The nanobody covered a surface of the acyl carrier protein from Sphingobium where helices met loops, with exposed aromatic and methionine side chains bordered by acidic ones. All structures were predicted, and effects on binding were judged by computation rather than measured.

Target sequence: MARGGDIGMADVAALFADVFGIPAETVESATSADDVGTWDSMGHLVLIQTIEERFRITLEMNEMFEIVDAGSALTVLQRHGASGHA

Starting nanobody: EVQLLESGGGLVQAGDSLRLSCAASGRTFSIRAMGWFRQAPGKEREFVAAINLRFDFAYYADSVKGRFTISRDNAKNTVYLQMNSLKPEDTAIYYCAAKASRGAGLFEVPESLDYWGQGTQVTVSS

In silico complex, binder last:
């Protein structure tokens, strides 16, 4: 089944579509709150909760701070996925 | 194109409080985070606190957690560092720093930051 190396931008795009209600195909690495009107303070909390639930991880405070666009979200997810079976 | 101006430093006694301000000017809409570092004589700069300007999410170094509070005033493009229960170990030059919306790296890493103020001296006597 999926390991950390399986997480890619498509996974982040699907996540953004579900959380923010935007088309997955519009999501790029640079997609940020400047591009997504529903990504306000509450939207950020929902994104964090959805990440933790869907990927079964616990984000650290500095990781929650680090997530500011789809690219940084992917980076954080891959970091957790890469270490998930060690 | 972003300039940061710190103020509020000075000489205080242990146990006192002090509030630092950092006013940002220029293309401030491009900044996603602002925060504070400090550097004591003979030491490397160390992270103190940061705030995400979009979500108002704050993060602190362990050494100041519970004593320092970072906040901001959107109307003035100003970030504040409220420093309570000051100790002699808090003596340092305090630098304001800012990170652009697409800048790489963690805020805690000084080399990843795009804009710096000139610093303001805080001296805490025992």
């Amino acid at each position: 089944m999926a390991r950390g190396g399986d997480i890619g931008m498509a996974d982040v795009a699907a996540l953004f579509a579900d959380v923010f209600g935007i088309p997955a195909e519009t999501v790029e690495s640079a997609t940020s709150a400047d591009d997504v009107g529903t990504w306000d303070s509450m939207g950020h909390l929902v994104l964090i909760q959805t990440i933790e639930e869907r990927f079964r991880i616990t984000l650290e405070m500095n990781e929650m701070f680090e997530i500011v666009d789809a690219g940084s979200a992917l980076t954080v997810l891959q970091r957790h996925g890469a270490s998930g079976h060690a | 194109e972003v300039q940061l101006l710190e103020s509020g430093g000075g000489l205080v006694q242990a146990g006192d409080s002090l509030r630092l301000s950092c006013a940002a000017s220029g293309r401030t809409f491009s900044i996603r985070a602002m925060g504070w570092f400090r550097q004591a004589p003979g030491k490397e700069r160390e992270f103190v606190a940061a705030i995400n300007l979009r979500f108002d999410f704050a993060y602190y170094a362990d050494s100041v957690k519970g004593r320092f509070t970072i906040s901001r005033d959107n109307a003035k493009n100003t970030v504040y560092l409220q420093m309570n229960s000051l100790k002699p170990e808090d003596t340092a030059i305090y630098y304001c720093a800012a990170k652009a919306s697409r800048g790489a790296g963690l805020f805690e890493v000084p080399e990843s930051l795009d804009y710096w103020g000139q610093g303001t001296q805080v001296t805490v006597s025992s």

Residues are numbered sequentially along each chain. At the start, the binder's Ala33, Ala50, Asn52, Phe57 and Tyr59 gathered around the target's Phe65, so the CDR2 loop supplied most of the contact.

## Mutant 1

The binder received tyrosine in place of both Arg54 and Phe55, and serine in place of Glu108. Arg54 had formed a salt bridge with the target's Asp34, Phe55 had rested on its Ala33, Trp39, Asp40 and His44, and Glu108 had grazed its Asn62. Predicted affinity fell. The model found no reliable pose, leaving the cause unclear.

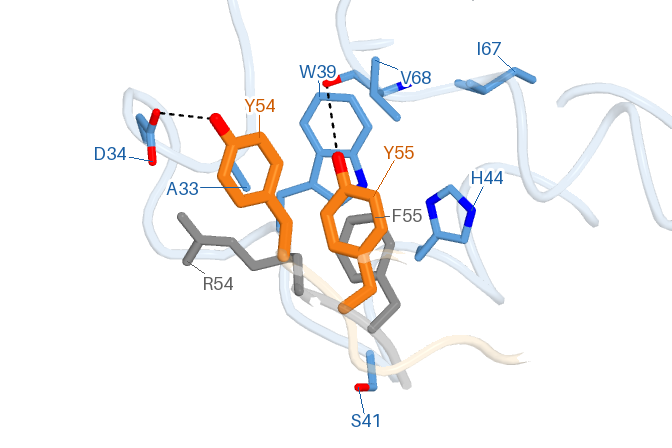
Tyrosines in place of Arg54 and Phe55 near the target's Asp34, Trp39 and His44, with old side chains gray, new ones orange and target residues blue. Dashes in these pictures mark polar contacts in a single prediction; the text goes by what most predictions agree on, which may be fewer bonds.

## Mutant 2

Next came glutamate in place of Ile51, leucine in place of Phe55 and methionine in place of Arg102. Ile51 had brushed the target's Phe65, while Arg102 had no steady partner. The mutant ranked below the starting design and could not be placed with confidence. A charge at the normally inward-facing position 51 may have disturbed CDR2.

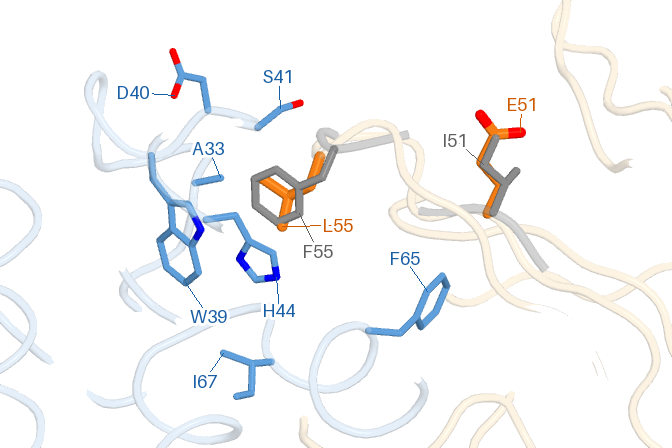
Glutamate in place of Ile51 and leucine in place of Phe55, with the target's Trp39, His44 and Phe65.

## Mutant 3

Leucine in place of Phe55 was paired with glutamate in place of Ala50, which had lain against the target's Phe65. By the model, binding became less likely. The pose was again uncertain, though a carboxylate would probably be costly to bury beside that ring.

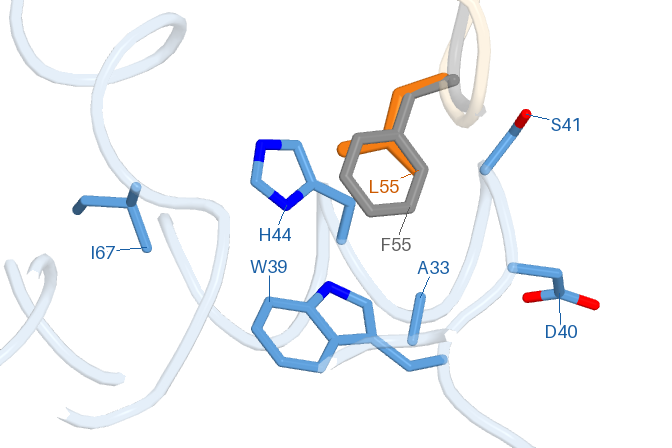
Leucine in place of Phe55, overlaid on the earlier pose near the target's Trp39 and His44.

## Mutant 4

This mutant had threonine in place of Ile51, histidine in place of Asn52 and isoleucine in place of Phe55. The first two old residues had touched the target's Phe65, and the third the patch around its His44. Predicted affinity rose sharply, making this the best design so far.

His52 hydrogen-bonded to the backbone of the target's Phe65 and lay against both that residue and Val68. Ile55 kept contact with the target's Asp40 and His44, Thr51 still only brushed its Phe65, and the binder's Asp56 gained a backbone hydrogen bond to the target's Ser41. Histidine's ability to pack and hydrogen-bond at once plausibly helped, but no replacement was tested alone.

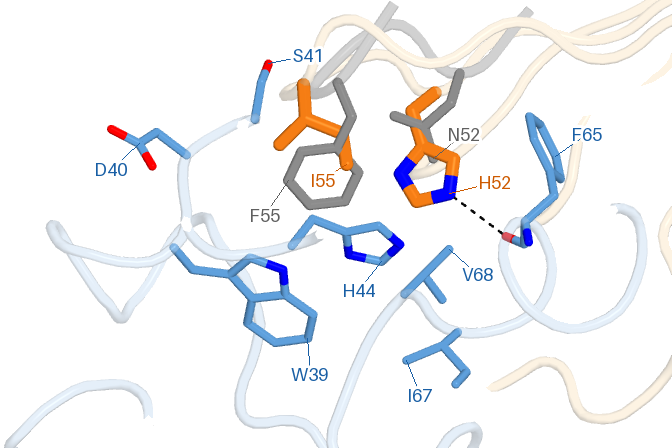
Histidine in place of Asn52 and isoleucine in place of Phe55, with the target's Asp40, His44, Phe65 and Val68.

## Mutant 5

Lysine was put in place of Arg54, the partner of the target's Asp34, and tryptophan in place of Phe107, which now met the target's Phe65. The pair was predicted to improve binding and was carried forward. Lys54 leaned on the target's Ala33 without a salt bridge, and the binder's Leu106 left the target's Glu66. Trp107 stayed on Phe65, perhaps covering it more fully. The salt bridge appeared dispensable.

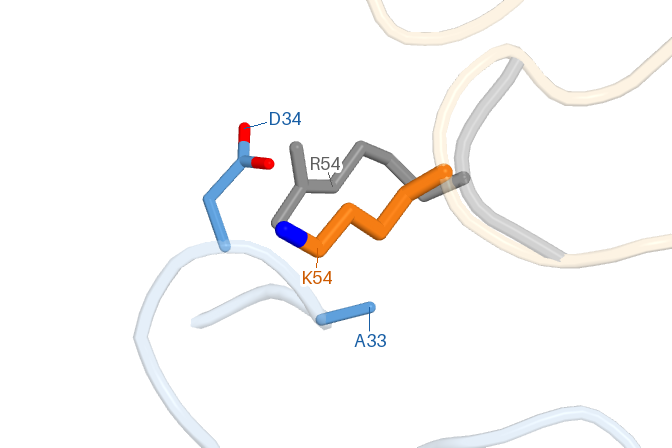
Lysine in place of Arg54, beside the target's Ala33 and Asp34.

## Mutant 6

The replacements were glycine in place of Ile55, leucine in place of Tyr59 and asparagine in place of Arg102. Ile55 had covered the target's Trp39, Asp40 and His44, and Tyr59 its Met61, Asn62 and Phe65. Arg102 had by now formed hydrogen bonds with the target's Ser29 and Asp69.

The mutant ranked below the best design so far. Leu59 kept the tyrosine's partners, but Gly55 and Asn102 hardly reached the target. Those losses probably outweighed a new hydrogen bond from Lys54 to the backbone of the target's Ala33.

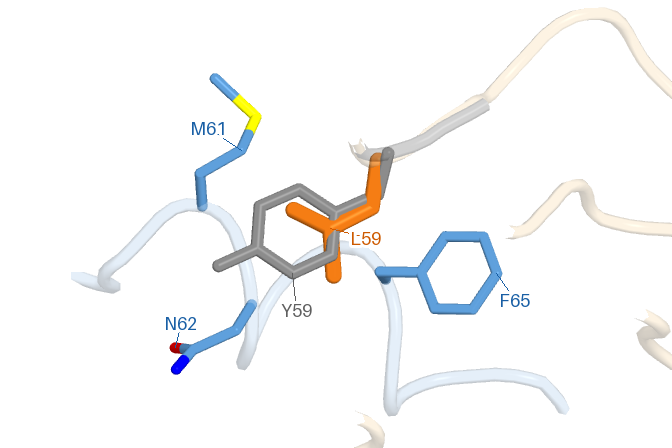
Leucine in place of Tyr59, with the target's Met61, Asn62 and Phe65.

## Mutant 7

CDR3 received lysine in place of Ser101, which had grazed the target's Asp69, and serine in place of Ala104, which had rested on its Thr75. These were predicted to impair binding. Lys101 formed a salt bridge with the target's Asp34, but Ser104 had no steady contact. The binder's Arg32 and Leu106 also lost the target's Ser32 and Glu63, respectively, suggesting an unfavorable shift.

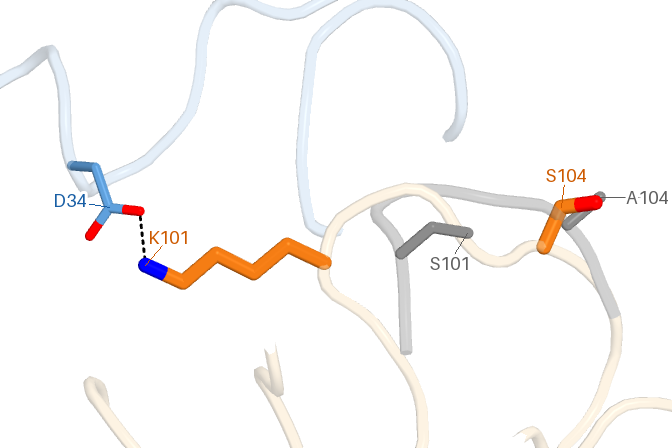
Lysine in place of Ser101 and serine in place of Ala104, with the target's Asp34 and the old binder overlaid on the new pose.

## Mutant 8

Leucine went in place of His52, the hydrogen-bonding partner of the target's Phe65, and phenylalanine in place of Leu106, which had lain on its Asn62 and Glu63. Predicted affinity dropped steeply. Leu52 kept the packing but could not make the hydrogen bond, a likely part of the cost. Phe106 moved to the target's Glu66, and the binder's Arg32 lost the target's Ser32 and Val68.

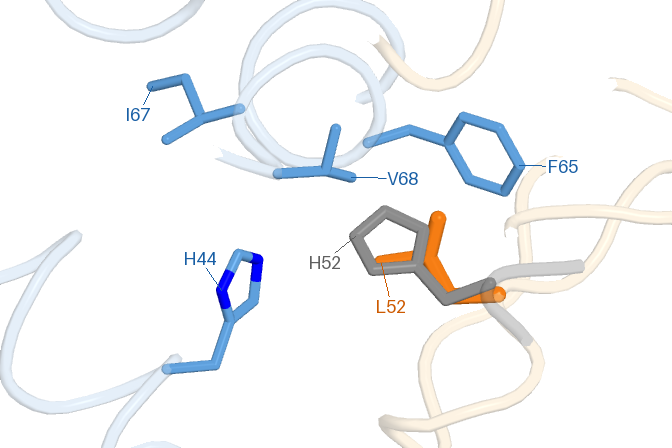
Leucine in place of His52, near the target's Phe65 and Val68.

## Mutant 9

This mutant carried leucine in place of Phe57, lysine in place of Arg102 and alanine in place of Gly105. Phe57 had nestled among the target's His44, Met61, Met64 and Phe65. Arg102 had hydrogen-bonded to the target's Ser29 and Asp69, and the Gly105 backbone to its Glu66.

The model judged binding far less likely. Leu57 reached only Phe65, Lys102 shifted to the target's Ala30, and those hydrogen bonds disappeared, along with Arg32's contacts. Leucine may have been too small for the ring's site.

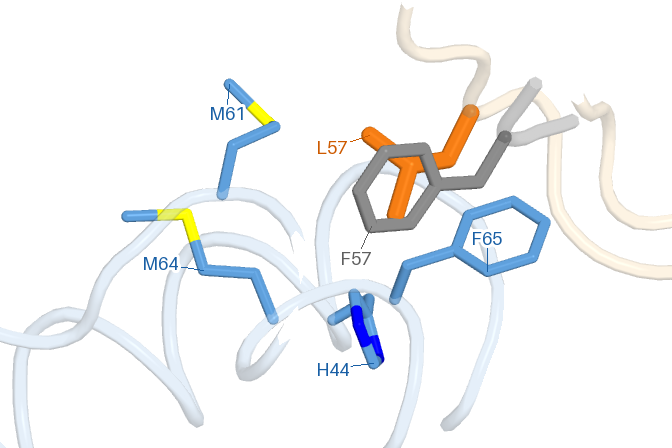
Leucine in place of Phe57, among the target's His44, Met61, Met64 and Phe65.

## Mutant 10

Leucine in place of Tyr59 was combined with serine in place of Ala104. The tyrosine had covered the target's Met61, Asn62 and Phe65, and the alanine its Thr75. The mutant ranked higher and became the best design so far.

Leu59 retained the same partners, while Ser104 only skimmed the target's Glu66 and Thr75, so the contacts did not explain the gain. Both replacements had appeared in lower-ranked mutants, where their companions may have been responsible.

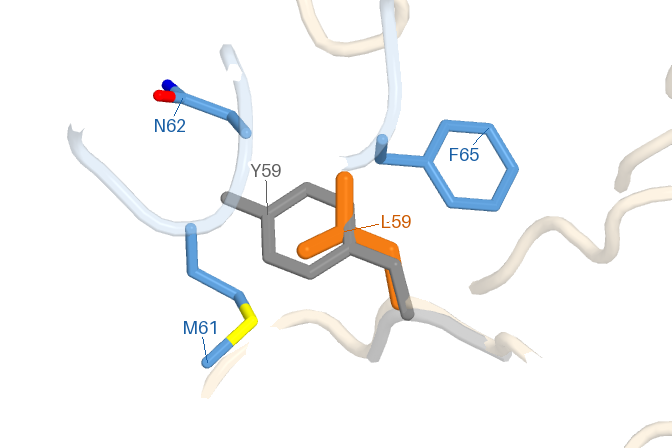
Leucine in place of Tyr59, beside the target's Met61, Asn62 and Phe65.

## Mutant 11

Glutamate was introduced in place of Phe57, from the methionine-lined site, and tyrosine in place of the lightly engaged Ser104. Binding was predicted to suffer badly. Glu57 touched only the target's His44. Tyr104 hydrogen-bonded to the target's Ser29 and met its Gly71 and Ser72, which apparently could not offset the lost hydrophobic packing.

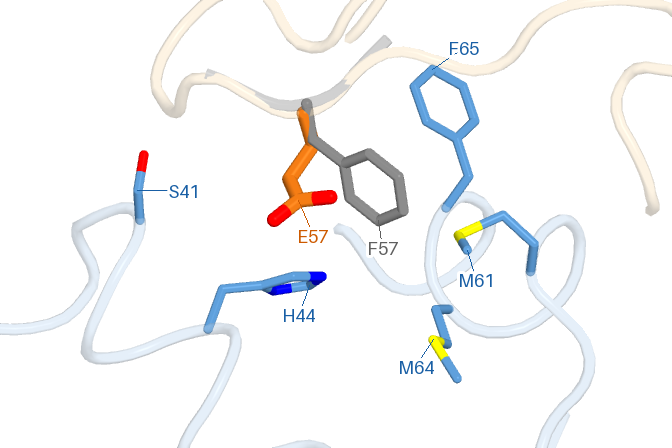
Glutamate in place of Phe57, with the target's His44, Met61, Met64 and Phe65.

## Mutant 12

Threonine went in place of Ala50, next to the target's Phe65, and tryptophan in place of Asp56, whose backbone had hydrogen-bonded to the target's Ser41. The mutant ranked far lower. No dependable pose emerged, but either larger side chain could have crowded the interface.

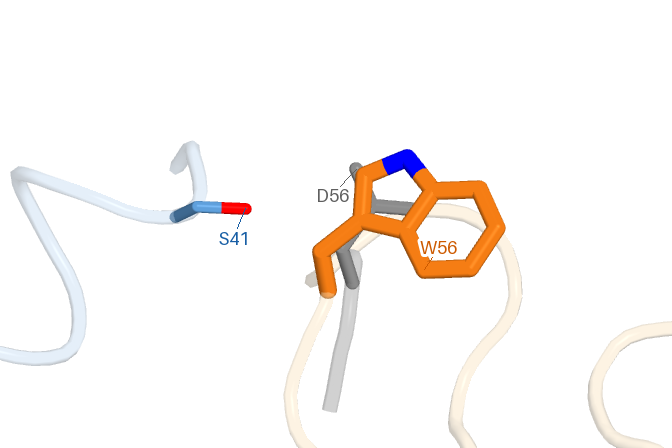
Tryptophan in place of Asp56, near the target's Ser41.

## Mutant 13

The changes were asparagine in place of Leu59, which had covered the target's Met61, Asn62 and Phe65, and lysine in place of Arg102, now only glancing off its Ser29, Ala30 and Asp69. Predicted affinity fell substantially. Asn59 kept only Phe65, and Lys102 grazed Asp69. A small polar amide probably covered this patch less well than tyrosine or leucine had.

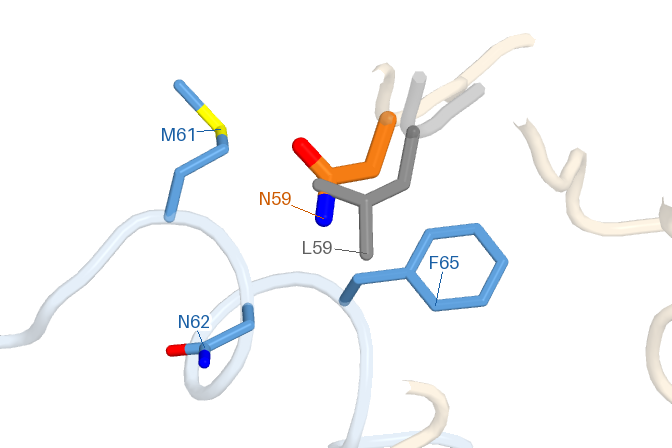
Asparagine in place of Leu59, with the target's Met61, Asn62 and Phe65.

## Mutant 14

Valine was tried in place of the loosely engaged Arg102, with glutamate in place of Gly105, whose backbone had hydrogen-bonded to the target's Glu66. The model rated this mutant less likely to bind. Both new residues made only faint contact, and that bond vanished. The binder's Lys99 and Trp107 picked up Glu66, and Ser104 the target's Arg79, so the contacts gave no clear explanation. Repulsion between Glu105 and Glu66 may have contributed.

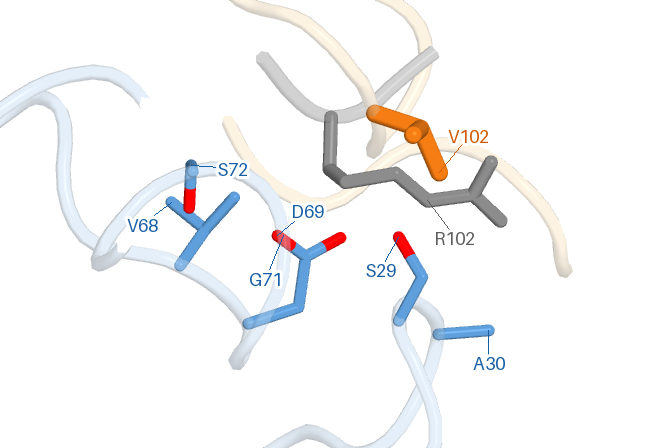
Valine in place of Arg102, near the target's Ser29, Ala30 and Asp69.

## Mutant 15

Glycine in place of Phe57 and serine in place of Trp107 removed rings that had both met the target's Phe65. The pair was predicted to impair binding severely. The model could not settle on a pose, plausibly because so much nonpolar surface was gone.

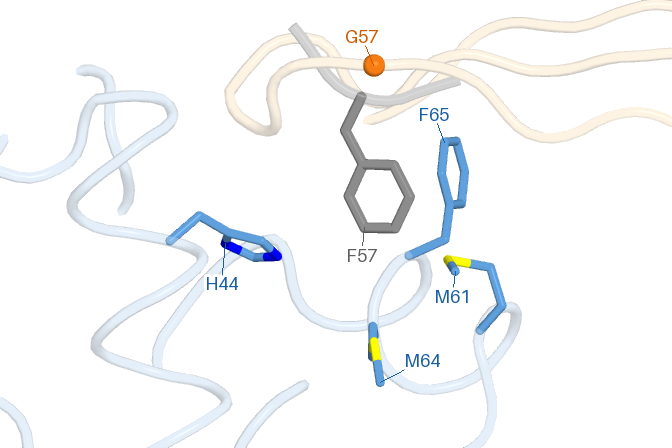
Glycine in place of Phe57, overlaid on the earlier pose with the target's Met61, Met64 and Phe65.

## Mutant 16

Serine in place of Thr51, lysine in place of Phe57 and glutamate in place of Gly105 were tested together. The first two old residues had met the target's Phe65, and the glycine its Glu66. Predicted affinity was much lower. No trustworthy pose resulted, although lysine's charge would presumably suit the methionine-lined site poorly.

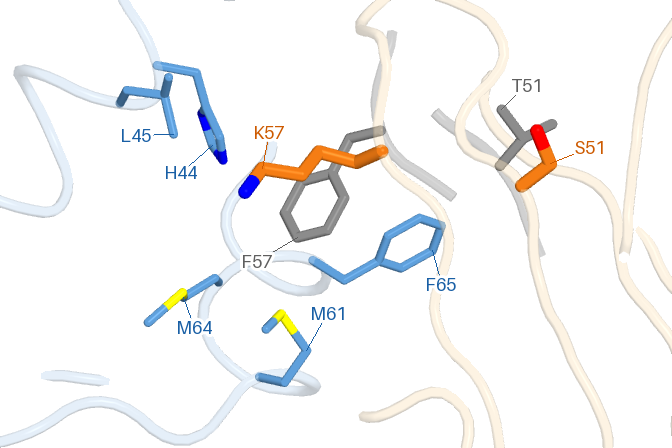
Serine in place of Thr51 and lysine in place of Phe57, with the target's His44, Met61, Met64 and Phe65.

## Mutant 17

Isoleucine returned in place of Thr51, at the fringe of the target's Phe65, alongside leucine in place of Phe57, which had also reached its His44, Met61 and Met64. The mutant ranked far lower, with an unresolved pose. As in mutant 9, hydrophobicity alone seemed insufficient at position 57, though reverting position 51 may also have mattered.

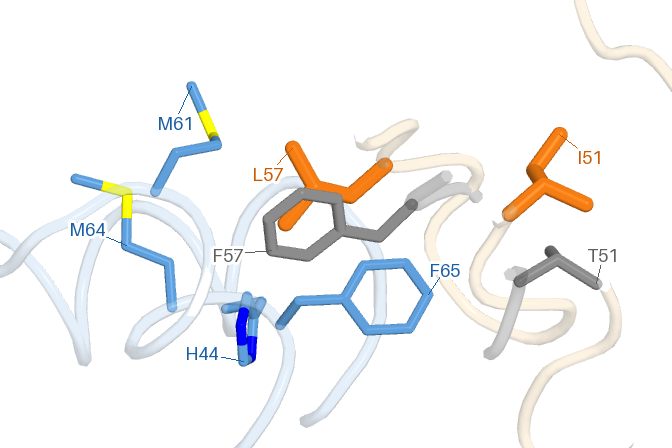
Isoleucine in place of Thr51 and leucine in place of Phe57, with the target's Met61, Met64 and Phe65.

## The resulting design

Mutant 10 was the best overall, ranking far above the start with a confidently predicted interface. It carried Thr51, His52, Lys54, Ile55, Leu59, Ser104 and Trp107.

Final nanobody: EVQLLESGGGLVQAGDSLRLSCAASGRTFSIRAMGWFRQAPGKEREFVAATHLKIDFALYADSVKGRFTISRDNAKNTVYLQMNSLKPEDTAIYYCAAKASRGSGLWEVPESLDYWGQGTQVTVSS

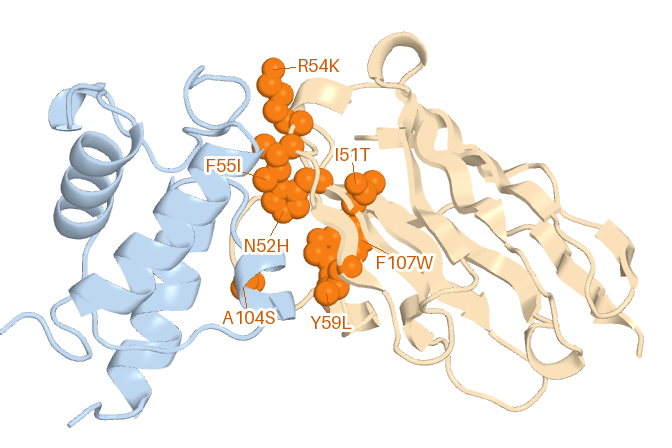
The final complex, with the target pale blue, the binder pale orange and side chains that differ from the start as orange spheres.

## What this target asks of a binder

The predictions favored enclosing the target's Phe65, using the binder's small Ala33 and Ala50, aromatic Phe57 and Trp107, and hydrophobic Leu59. Phe57 also reached the target's His44, Met61 and Met64, and every mutant lacking it ranked far lower, although each carried other replacements. At position 52 the predictions favored histidine, which packed while hydrogen-bonding to the target's backbone.

Around this core, the favored design set Ile55 against the target's Trp39, Asp40 and His44, and Leu106 against its Asn62 and Glu63. Hydrogen bonds linked the binder's Arg32 and Glu108 to the target's Ser32 and Asn62, and the backbones of Asp56 and Gly105 to the target's Ser41 and Glu66.

The predictions argued against smaller or charged residues at position 57, asparagine at 59, glycine at 55, and added bulk at 50 or 105. New salt bridges to the acidic rim did not raise predicted affinity in the mutants that formed them; the model consistently preferred close nonpolar packing around Phe65, supported by backbone hydrogen bonds.